# Side-chain chemistry of a nanobody against a DUF4303 protein

A protein surface that mixes carboxylates with exposed hydrophobic groups poses a problem for any binder, which must cover the nonpolar patches without burying charges unpaired. The site considered here, on a DUF4303 domain-containing protein from Bacillota, is such a surface, built from helices, strands and loops. All structures and outcomes below are computed, and no binding has been measured.

Target sequence: MIDIEKYLYEQVKSILSDWDDQSIYAISFCVESNEAKEYGGYSNVTDFVISYNTEADCEEADELSEERWNYAFWRQNEHPIIDTYEKNQGAQILFEWYKENGIKNIGYEDENCYDADFKYIGKGPVGHYELLTIVSNVARSLQEELFLKNKFGKSIPIIVHGLEYAWYDIQATRNANPNGEADLFFKAMSKLGMV

Starting nanobody: QVQLQESGGGLVQAGGSLRLSCAASGQTLSRFAMGWFRQAPGKEREFVALISKGGGITYYADSVQGRFTISRDNAETTVYLQMNSLKPEDTAVYYCAALRFGLVVRPEFYDYWGQGTQVTVSS

Backbone model:
Amino acid sequence: MIDIEKYLYEQVKSILSDWDDQSIYAISFCVESNEAKEYGGYSNVTDFVISYNTEADCEEADELSEERWNYAFWRQNEHPIIDTYEKNQGAQILFEWYKENGIKNIGYEDENCYDADFKYIGKGPVGHYELLTIVSNVARSLQEELFLKNKFGKSIPIIVHGLEYAWYDIQATRNANPNGEADLFFKAMSKLGMV
Amino acid sequence: QVQLQESGGGLVQAGGSLRLSCAASGQTLSRFAMGWFRQAPGKEREFVALISKGGGITYYADSVQGRFTISRDNAETTVYLQMNSLKPEDTAVYYCAALRFGLVVRPEFYDYWGQGTQVTVSS
């Protein structure tokens, strides 16, 4: 049985250990669903990339500003851990894990993703939800062991998300930051109308 | 490994329109978010517009909002920048860029770049 959570924990922790910029104020765990050109027998894939942003990168924007908290303004592509384009080890392990767990319709919604008023209540596409949950748990483990606080001398939020801040991204981010590490992020998202 | 090629630049009078195109040699752009950037002489390269892999998310710099439209064709082989109501301050070399992951407005994080196409807006 593949222990993908342990694999991703070790990969993430190794990368984070190399980050030494004390002005890092946010970390991004980005899970992205996309159409593949035939990877692992699937027509849709999921990728996982981590990055960060520093006080210099946001030019010390106001603490609740979009520039500070919308990841589109942050560093990106720093560390692709699951990269289906390059077919790296992370991608191979993830897709063997999908097969082991009988996950077949990657990129499609599960049944009953809308309520009676036609509001979206789904948890995201198949494959995406599973990976988002796993990496949220990785982030939670790192926060519970105080890894970031010990390394950087301060509390740093880990924002767990896709291309937008859907409701399930917000929940993954709450799970990832059990000790209030993401409080300013949530306050900013509320002020900006993004939650 | 991805070679991007812009086309459609040229000289136009203020108030006019141009349509820029961007394509990769020998492949589709379906695995990439795409951005347009521009650089005027003596200035830093600045963000103009971006579009997500599936085309569902677009974002524009404030200076072009309402005048420029980014789009991608159904086959995902070409990305366009429709530029309307052009002003002399839009004069620049325009670049397309491809991004493997995420969505970003910052040019330094794009993975692949075209060579650029000149747009000159005369008064």

Residues are numbered sequentially along each chain, not by an antibody scheme. Substitutions are always in the binder, and each trial is compared with the baseline, the best design so far.

## Leu103→Phe + Phe109→Val

In CDR3, Leu103 rests on target Leu163, and Phe109 on target Arg75 and Gln76. The pair appears to have no effect on predicted binding, and the baseline stands. Both replacements keep those contacts, and Phe103 adds a backbone hydrogen bond to target Tyr71, suggesting some tolerance for hydrophobic exchanges.

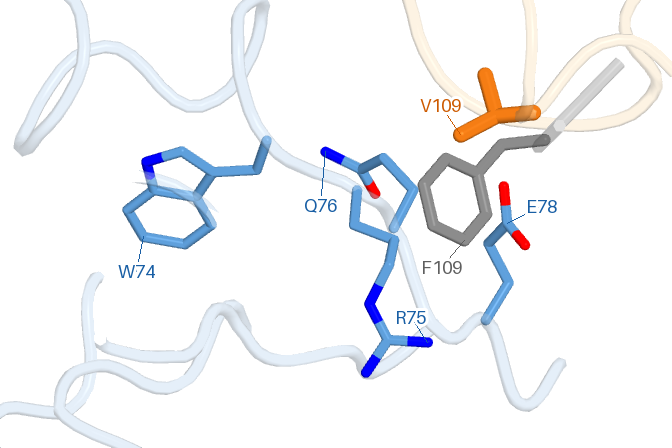
Phe109→Val beside target Trp74, Arg75, Gln76 and Glu78, with the old side chain gray, the new one orange and target residues blue. Each close-up shows one of several predicted models, with close polar atoms joined by dashes; the text counts only contacts that most of the models share.

## Phe32→Asp + Ile57→Lys + Tyr59→Thr + Gly102→Asp

Phe32 in CDR1 has no steady contact. In CDR2, Ile57 touches target Leu163 and Glu164, and Tyr59 target Phe73, while the Gly102 backbone bonds to target Glu32. Relative to the baseline, the variant is predicted to bind far worse. No reliable pose emerges, though placing aspartate beside Glu32 is a plausible liability.

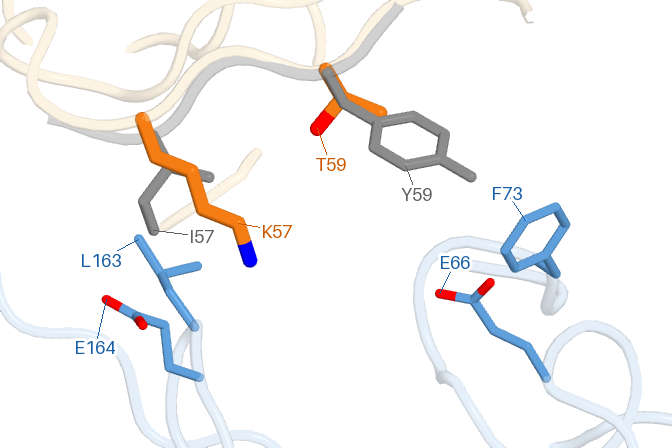
Ile57→Lys and Tyr59→Thr, overlaid on the baseline pose, near target Glu66, Phe73, Leu163 and Glu164.

## Ile57→Lys + Leu99→Val + Phe101→Met + Asp111→Glu

Besides Ile57, this trial alters Phe101, which lies against target Asp47, Val49, Pro80 and Asp83, and two CDR3 residues without steady contacts. The variant shows greatly reduced predicted binding and cannot be placed with confidence. Losing the ring may matter, but so may Lys57, shared with the previous trial.

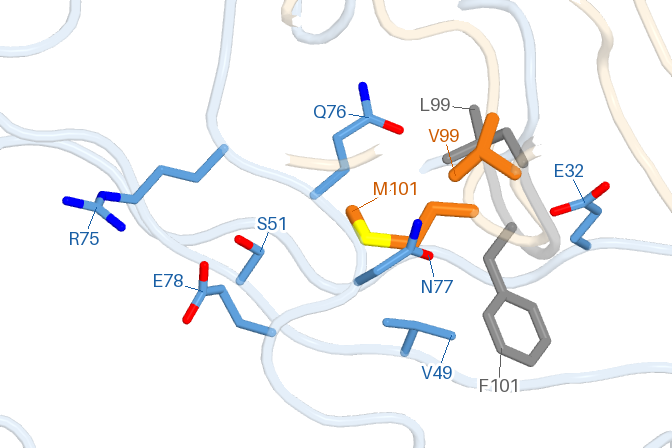
Phe101→Met and Leu99→Val, overlaid on the baseline pose, near target Glu32, Val49, Gln76 and Glu78.

## Lys53→His + Phe109→Asp

Lys53 in CDR2 forms a salt bridge with target Glu32 and touches Asn34, while Phe109 covers target Arg75 and Gln76. This form is expected to grip the target far less tightly. Its pose is uncertain, but a largely neutral histidine would weaken the bridge, and aspartate brings negative charge to an acidic site.

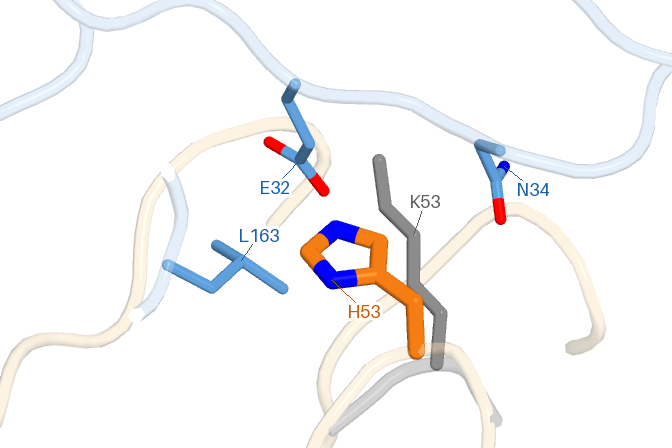
Lys53→His, overlaid on the baseline pose, near target Glu32, Asn34 and Leu163.

## Ser30→Asp + Val105→Phe

Ser30 has no steady partner, whereas Val105 pairs its backbone with target Ala72 and leans on Phe73. The change is predicted to hurt binding severely. With no dependable pose, crowding by the ring and repulsion of the aspartate both remain possible.

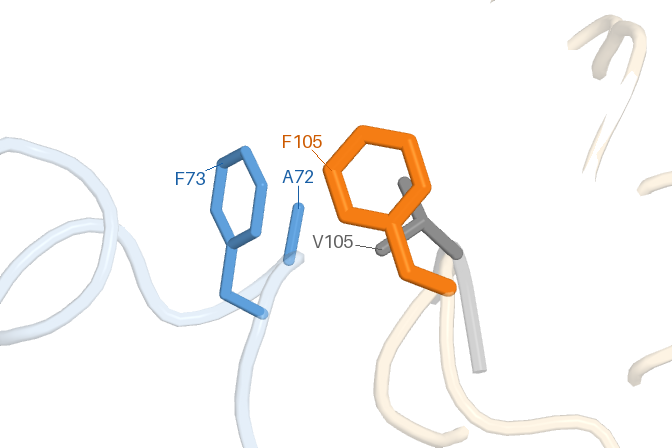
Val105→Phe, overlaid on the baseline pose, near target Ala72 and Phe73.

## Gly54→Asn + Gly56→Arg + Leu103→Tyr + Val104→Thr

Neither CDR2 glycine has a steady contact, while Leu103 touches target Leu163 and Val104 target Gln76. The set appears to improve predicted binding and becomes the baseline.

Asn54 reaches target Leu163, and Arg56 forms a salt bridge with target Glu164. Tyr103 lies against target Tyr71, Ala72 and Leu163, hydrogen bonding to the Leu163 backbone and, through its own backbone, to Gln76. Thr104, similar in shape to valine, bonds to the target backbone at Ala72 and Trp74. Adding polar partners while preserving packing probably explains the gain, although no substitution can be credited alone.

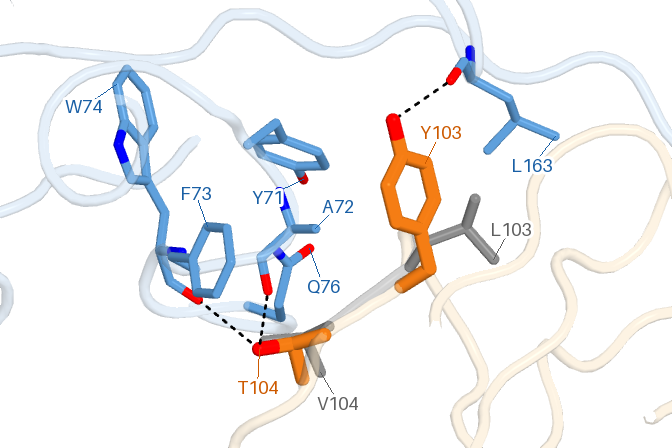
Leu103→Tyr and Val104→Thr among target Tyr71, Ala72, Trp74, Gln76 and Leu163.

## Lys53→Arg + Phe101→Leu + Tyr103→Val + Arg106→Lys

Lys53 and Arg106 pair with target Glu32 and Asp57 respectively, while Phe101 covers the target's Val49 patch and Tyr103 its Leu163 patch. Relative to the new baseline, the variant is predicted to bind far worse. No convincing pose is found despite conserved charges, which suggests that ring size or the geometry of the basic groups matters.

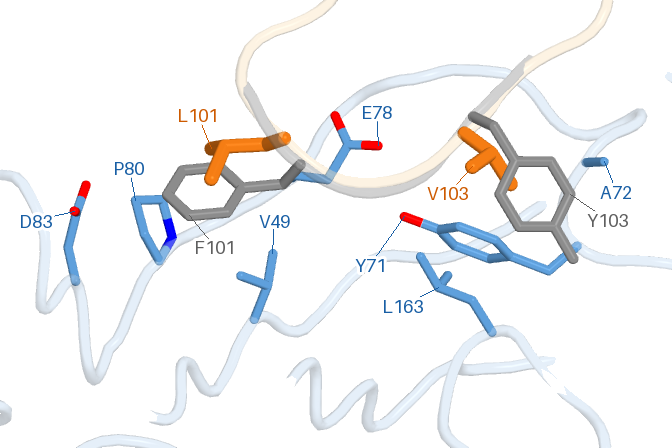
Phe101→Leu and Tyr103→Val near target Val49, Tyr71, Pro80 and Leu163.

## Lys53→Gly + Phe101→Asn + Phe109→Arg + Asp111→Glu

Lys53 pairs with target Glu32, and the phenylalanines cover the target around Val49 and Arg75. Both, along with Asp111, also hydrogen bond to target Asn77. The variant shows a large drop in computed binding. Its position is unresolved, and removing a salt bridge together with both rings may leave too little to anchor it.

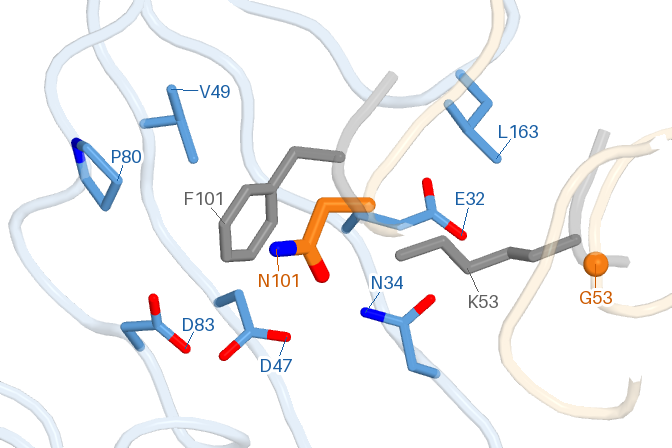
Phe101→Asn and Lys53→Gly near target Glu32, Asp47, Val49 and Pro80.

## Thr28→Pro + Ile57→Val

Thr28 in CDR1 lacks a steady contact, and Ile57 touches target Glu164. This form is expected to grip more tightly and is carried forward as the baseline. Pro28 settles against target Tyr39, while Val57 only grazes target Leu163 and Glu164. Binder Tyr59 exchanges target Asn70 and Ala72 for Phe73. Proline often packs well on aromatic rings and may stiffen the loop, but its contribution is not isolated.

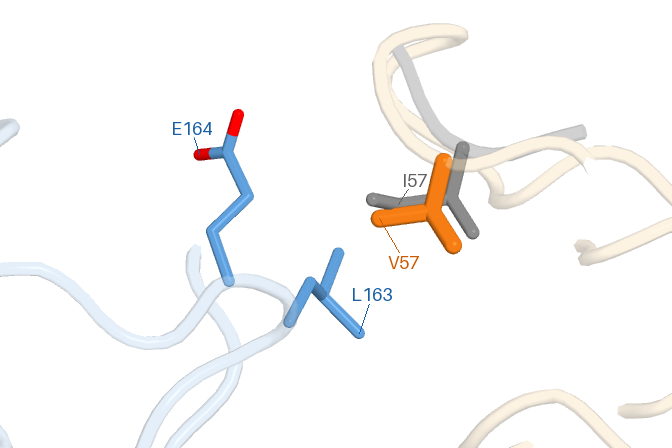
Ile57→Val beside target Leu163 and Glu164.

## Pro28→Leu + Tyr59→Phe + Arg100→Lys + Thr104→Ser

Pro28 touches target Tyr39, Tyr59 hydrogen bonds to target Glu66, Arg100 skims target Glu32 and Asp83, and Thr104 bonds to the target backbone. The change is predicted to be about neutral, so the baseline is retained. The Tyr39 contact and the bonds to target Glu66 and Trp74 disappear, while Lys100 gains target Tyr85 and a salt bridge to Glu86. Gains and losses may cancel.

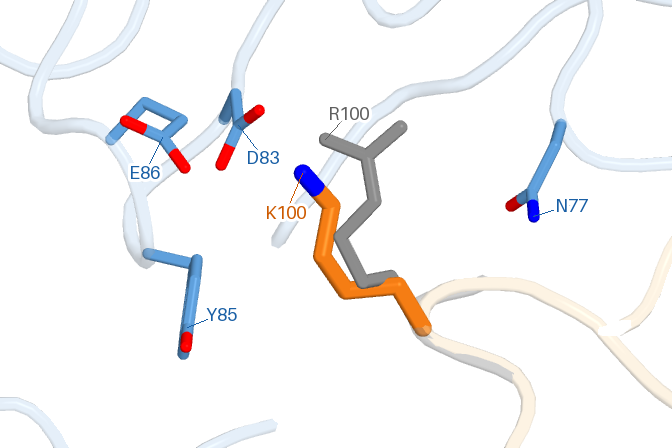
Arg100→Lys near target Asn77, Asp83, Tyr85 and Glu86.

## Leu50→Ile + Gly102→Phe + Arg106→Tyr + Asp111→Ser

Leu50 brushes target Ala72, Gly102 bonds to target Glu32, Arg106 pairs with target Asp57, and Asp111 now has no steady partner. The set appears to impair predicted binding severely. The pose shifts, with Phe102 against target Val49, Tyr71, Gln76 and Glu78, and Tyr106 against target Phe73, Trp74 and Arg75. This packing seemingly cannot repay the lost links to Glu32 and Asp57.

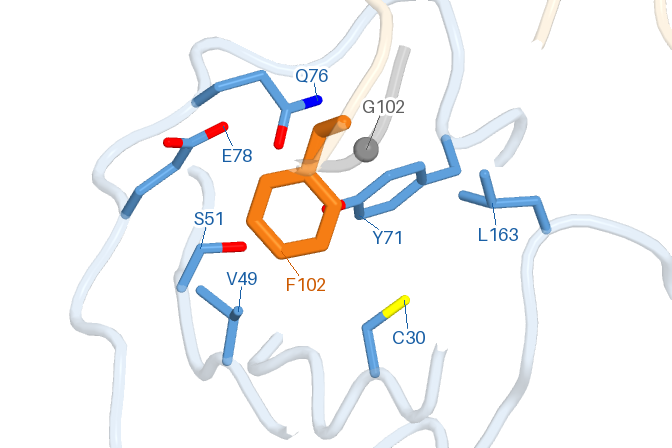
Gly102→Phe among target Val49, Tyr71, Gln76 and Glu78.

## Asn54→Arg + Phe101→Leu + Val105→Arg + Phe109→Tyr

These residues touch, in order, target Leu163, the Val49 patch, Phe73 and Arg75. Relative to the baseline, the variant is expected to bind far worse. No trustworthy pose results, but both arginines would face hydrophobic partners, and the Phe101 ring is again missing.

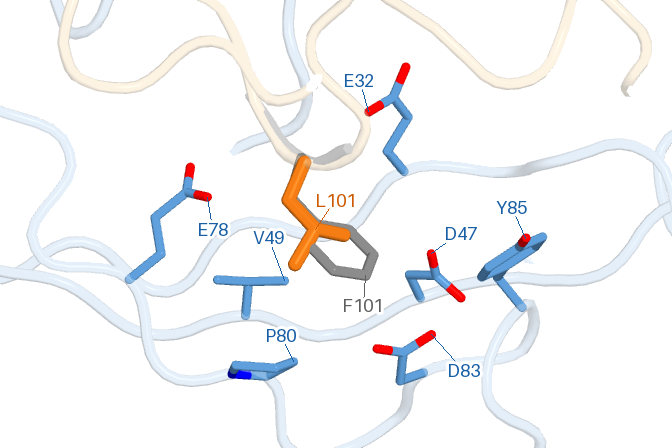
Phe101→Leu near target Asp47, Val49, Pro80 and Asp83.

## Pro28→Thr + Arg56→Gly + Phe101→Arg + Tyr103→Leu

Pro28 touches target Tyr39, Arg56 pairs with target Glu164, and the two rings cover the target's Val49 and Leu163 patches. The variant shows reduced predicted binding. In a shifted pose, Arg101 forms salt bridges with target Asp47 and Asp83 but leaves Val49 and Pro80. The Tyr39 contact, the Glu164 bridge and the bond to the Leu163 backbone also go, probably outweighing the new charge pairs.

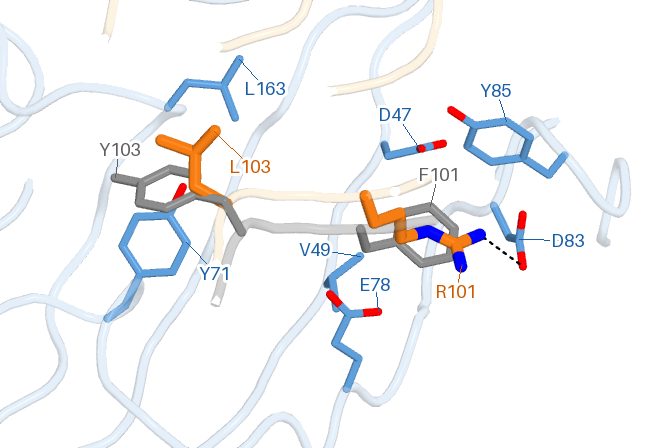
Phe101→Arg and Tyr103→Leu near target Asp47, Val49, Tyr71, Asp83 and Leu163.

## Tyr103→Ala + Val105→Lys + Arg106→Lys + Phe109→Tyr

These CDR3 residues meet, respectively, target Leu163, Phe73, Asp57 and Arg75. This form is predicted to grip far less tightly. Lys105 and Tyr109 preserve their predecessors' contacts, but Ala103 hardly reaches the surface, and Lys106 leaves Asp57 for target Trp74. CDR2 also loses target Leu163. The missing ring and salt bridge are the likeliest causes.

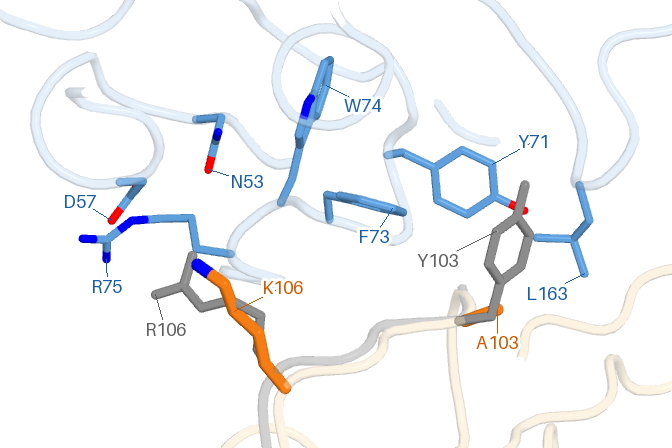
Arg106→Lys and Tyr103→Ala near target Asp57, Tyr71, Trp74 and Leu163.

## Arg56→Asn + Val57→Thr + Arg100→Leu + Tyr103→Val

Arg56 pairs with target Glu164, Val57 and Arg100 make only glancing contacts, and Tyr103 spans target Tyr71, Ala72 and Leu163. The change greatly hurts computed binding. The pose moves, and binder positions 53, 54 and 103 all lose target Leu163. Thr57 hydrogen bonds to target Glu164, apparently too little to offset that loss and the broken salt bridge.

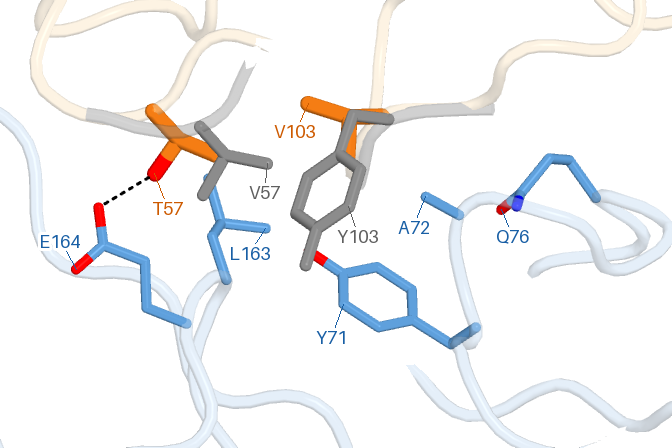
Tyr103→Val and Val57→Thr near target Tyr71, Ala72, Leu163 and Glu164.

## Lys53→Arg + Arg56→Gly

Lys53 now pairs with target Glu32 and Asp47 and hydrogen bonds to Asn34, while Arg56 pairs with target Glu164. The combination appears to impair predicted binding. Arg53 keeps the salt bridges, though not the Asn34 bond, whereas Gly56 cannot pair with Glu164. That lost bridge is the more evident explanation, although Arg53 may contribute.

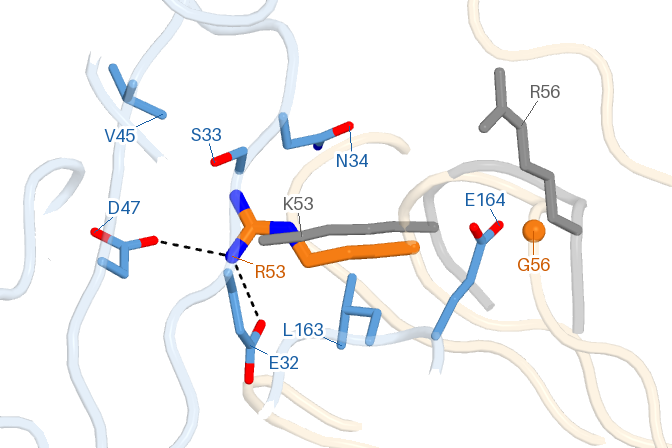
Lys53→Arg and Arg56→Gly near target Glu32, Asn34, Asp47 and Glu164.

## The resulting design and the demands of the site

The best design carries Thr28→Pro + Gly54→Asn + Gly56→Arg + Ile57→Val + Leu103→Tyr + Val104→Thr. It is predicted to bind far better than the starting nanobody, with a confidently modelled interface.

Final sequence: QVQLQESGGGLVQAGGSLRLSCAASGQPLSRFAMGWFRQAPGKEREFVALISKNGRVTYYADSVQGRFTISRDNAETTVYLQMNSLKPEDTAVYYCAALRFGYTVRPEFYDYWGQGTQVTVSS

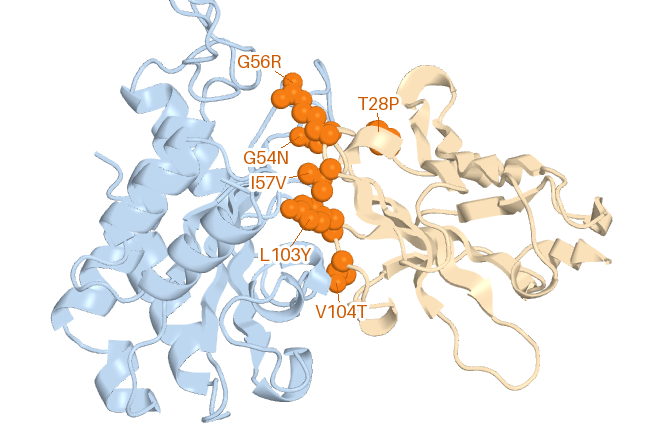
The final complex, with the target pale blue, the binder pale orange and side chains that differ from the start as orange spheres.

Because substitutions came in groups, preferences at single positions are inferences. The predictions favor basic side chains that reach particular target carboxylates: Lys53 for Glu32 and Asp47, Arg56 for Glu164, and Arg106 for Asp57. They favor aromatic cover, with Phe101 over target Val49 and Pro80, and Tyr103 against target Tyr71, Ala72 and Leu163. The rest of the CDR3 tip is best kept compact, with Gly102 at target Glu32, a small hydroxyl-bearing residue at 104 for the target backbone, and Val105 along target Ala72 and Phe73.

Binder positions 28, 59, 100 and 109 seem more forgiving, though Pro28 against target Tyr39 belongs to the best design. The predictions argue against adding acidic residues, enlarging positions 102 or 105, giving up the rings at 101 and 103, and assuming that lysine and arginine are interchangeable.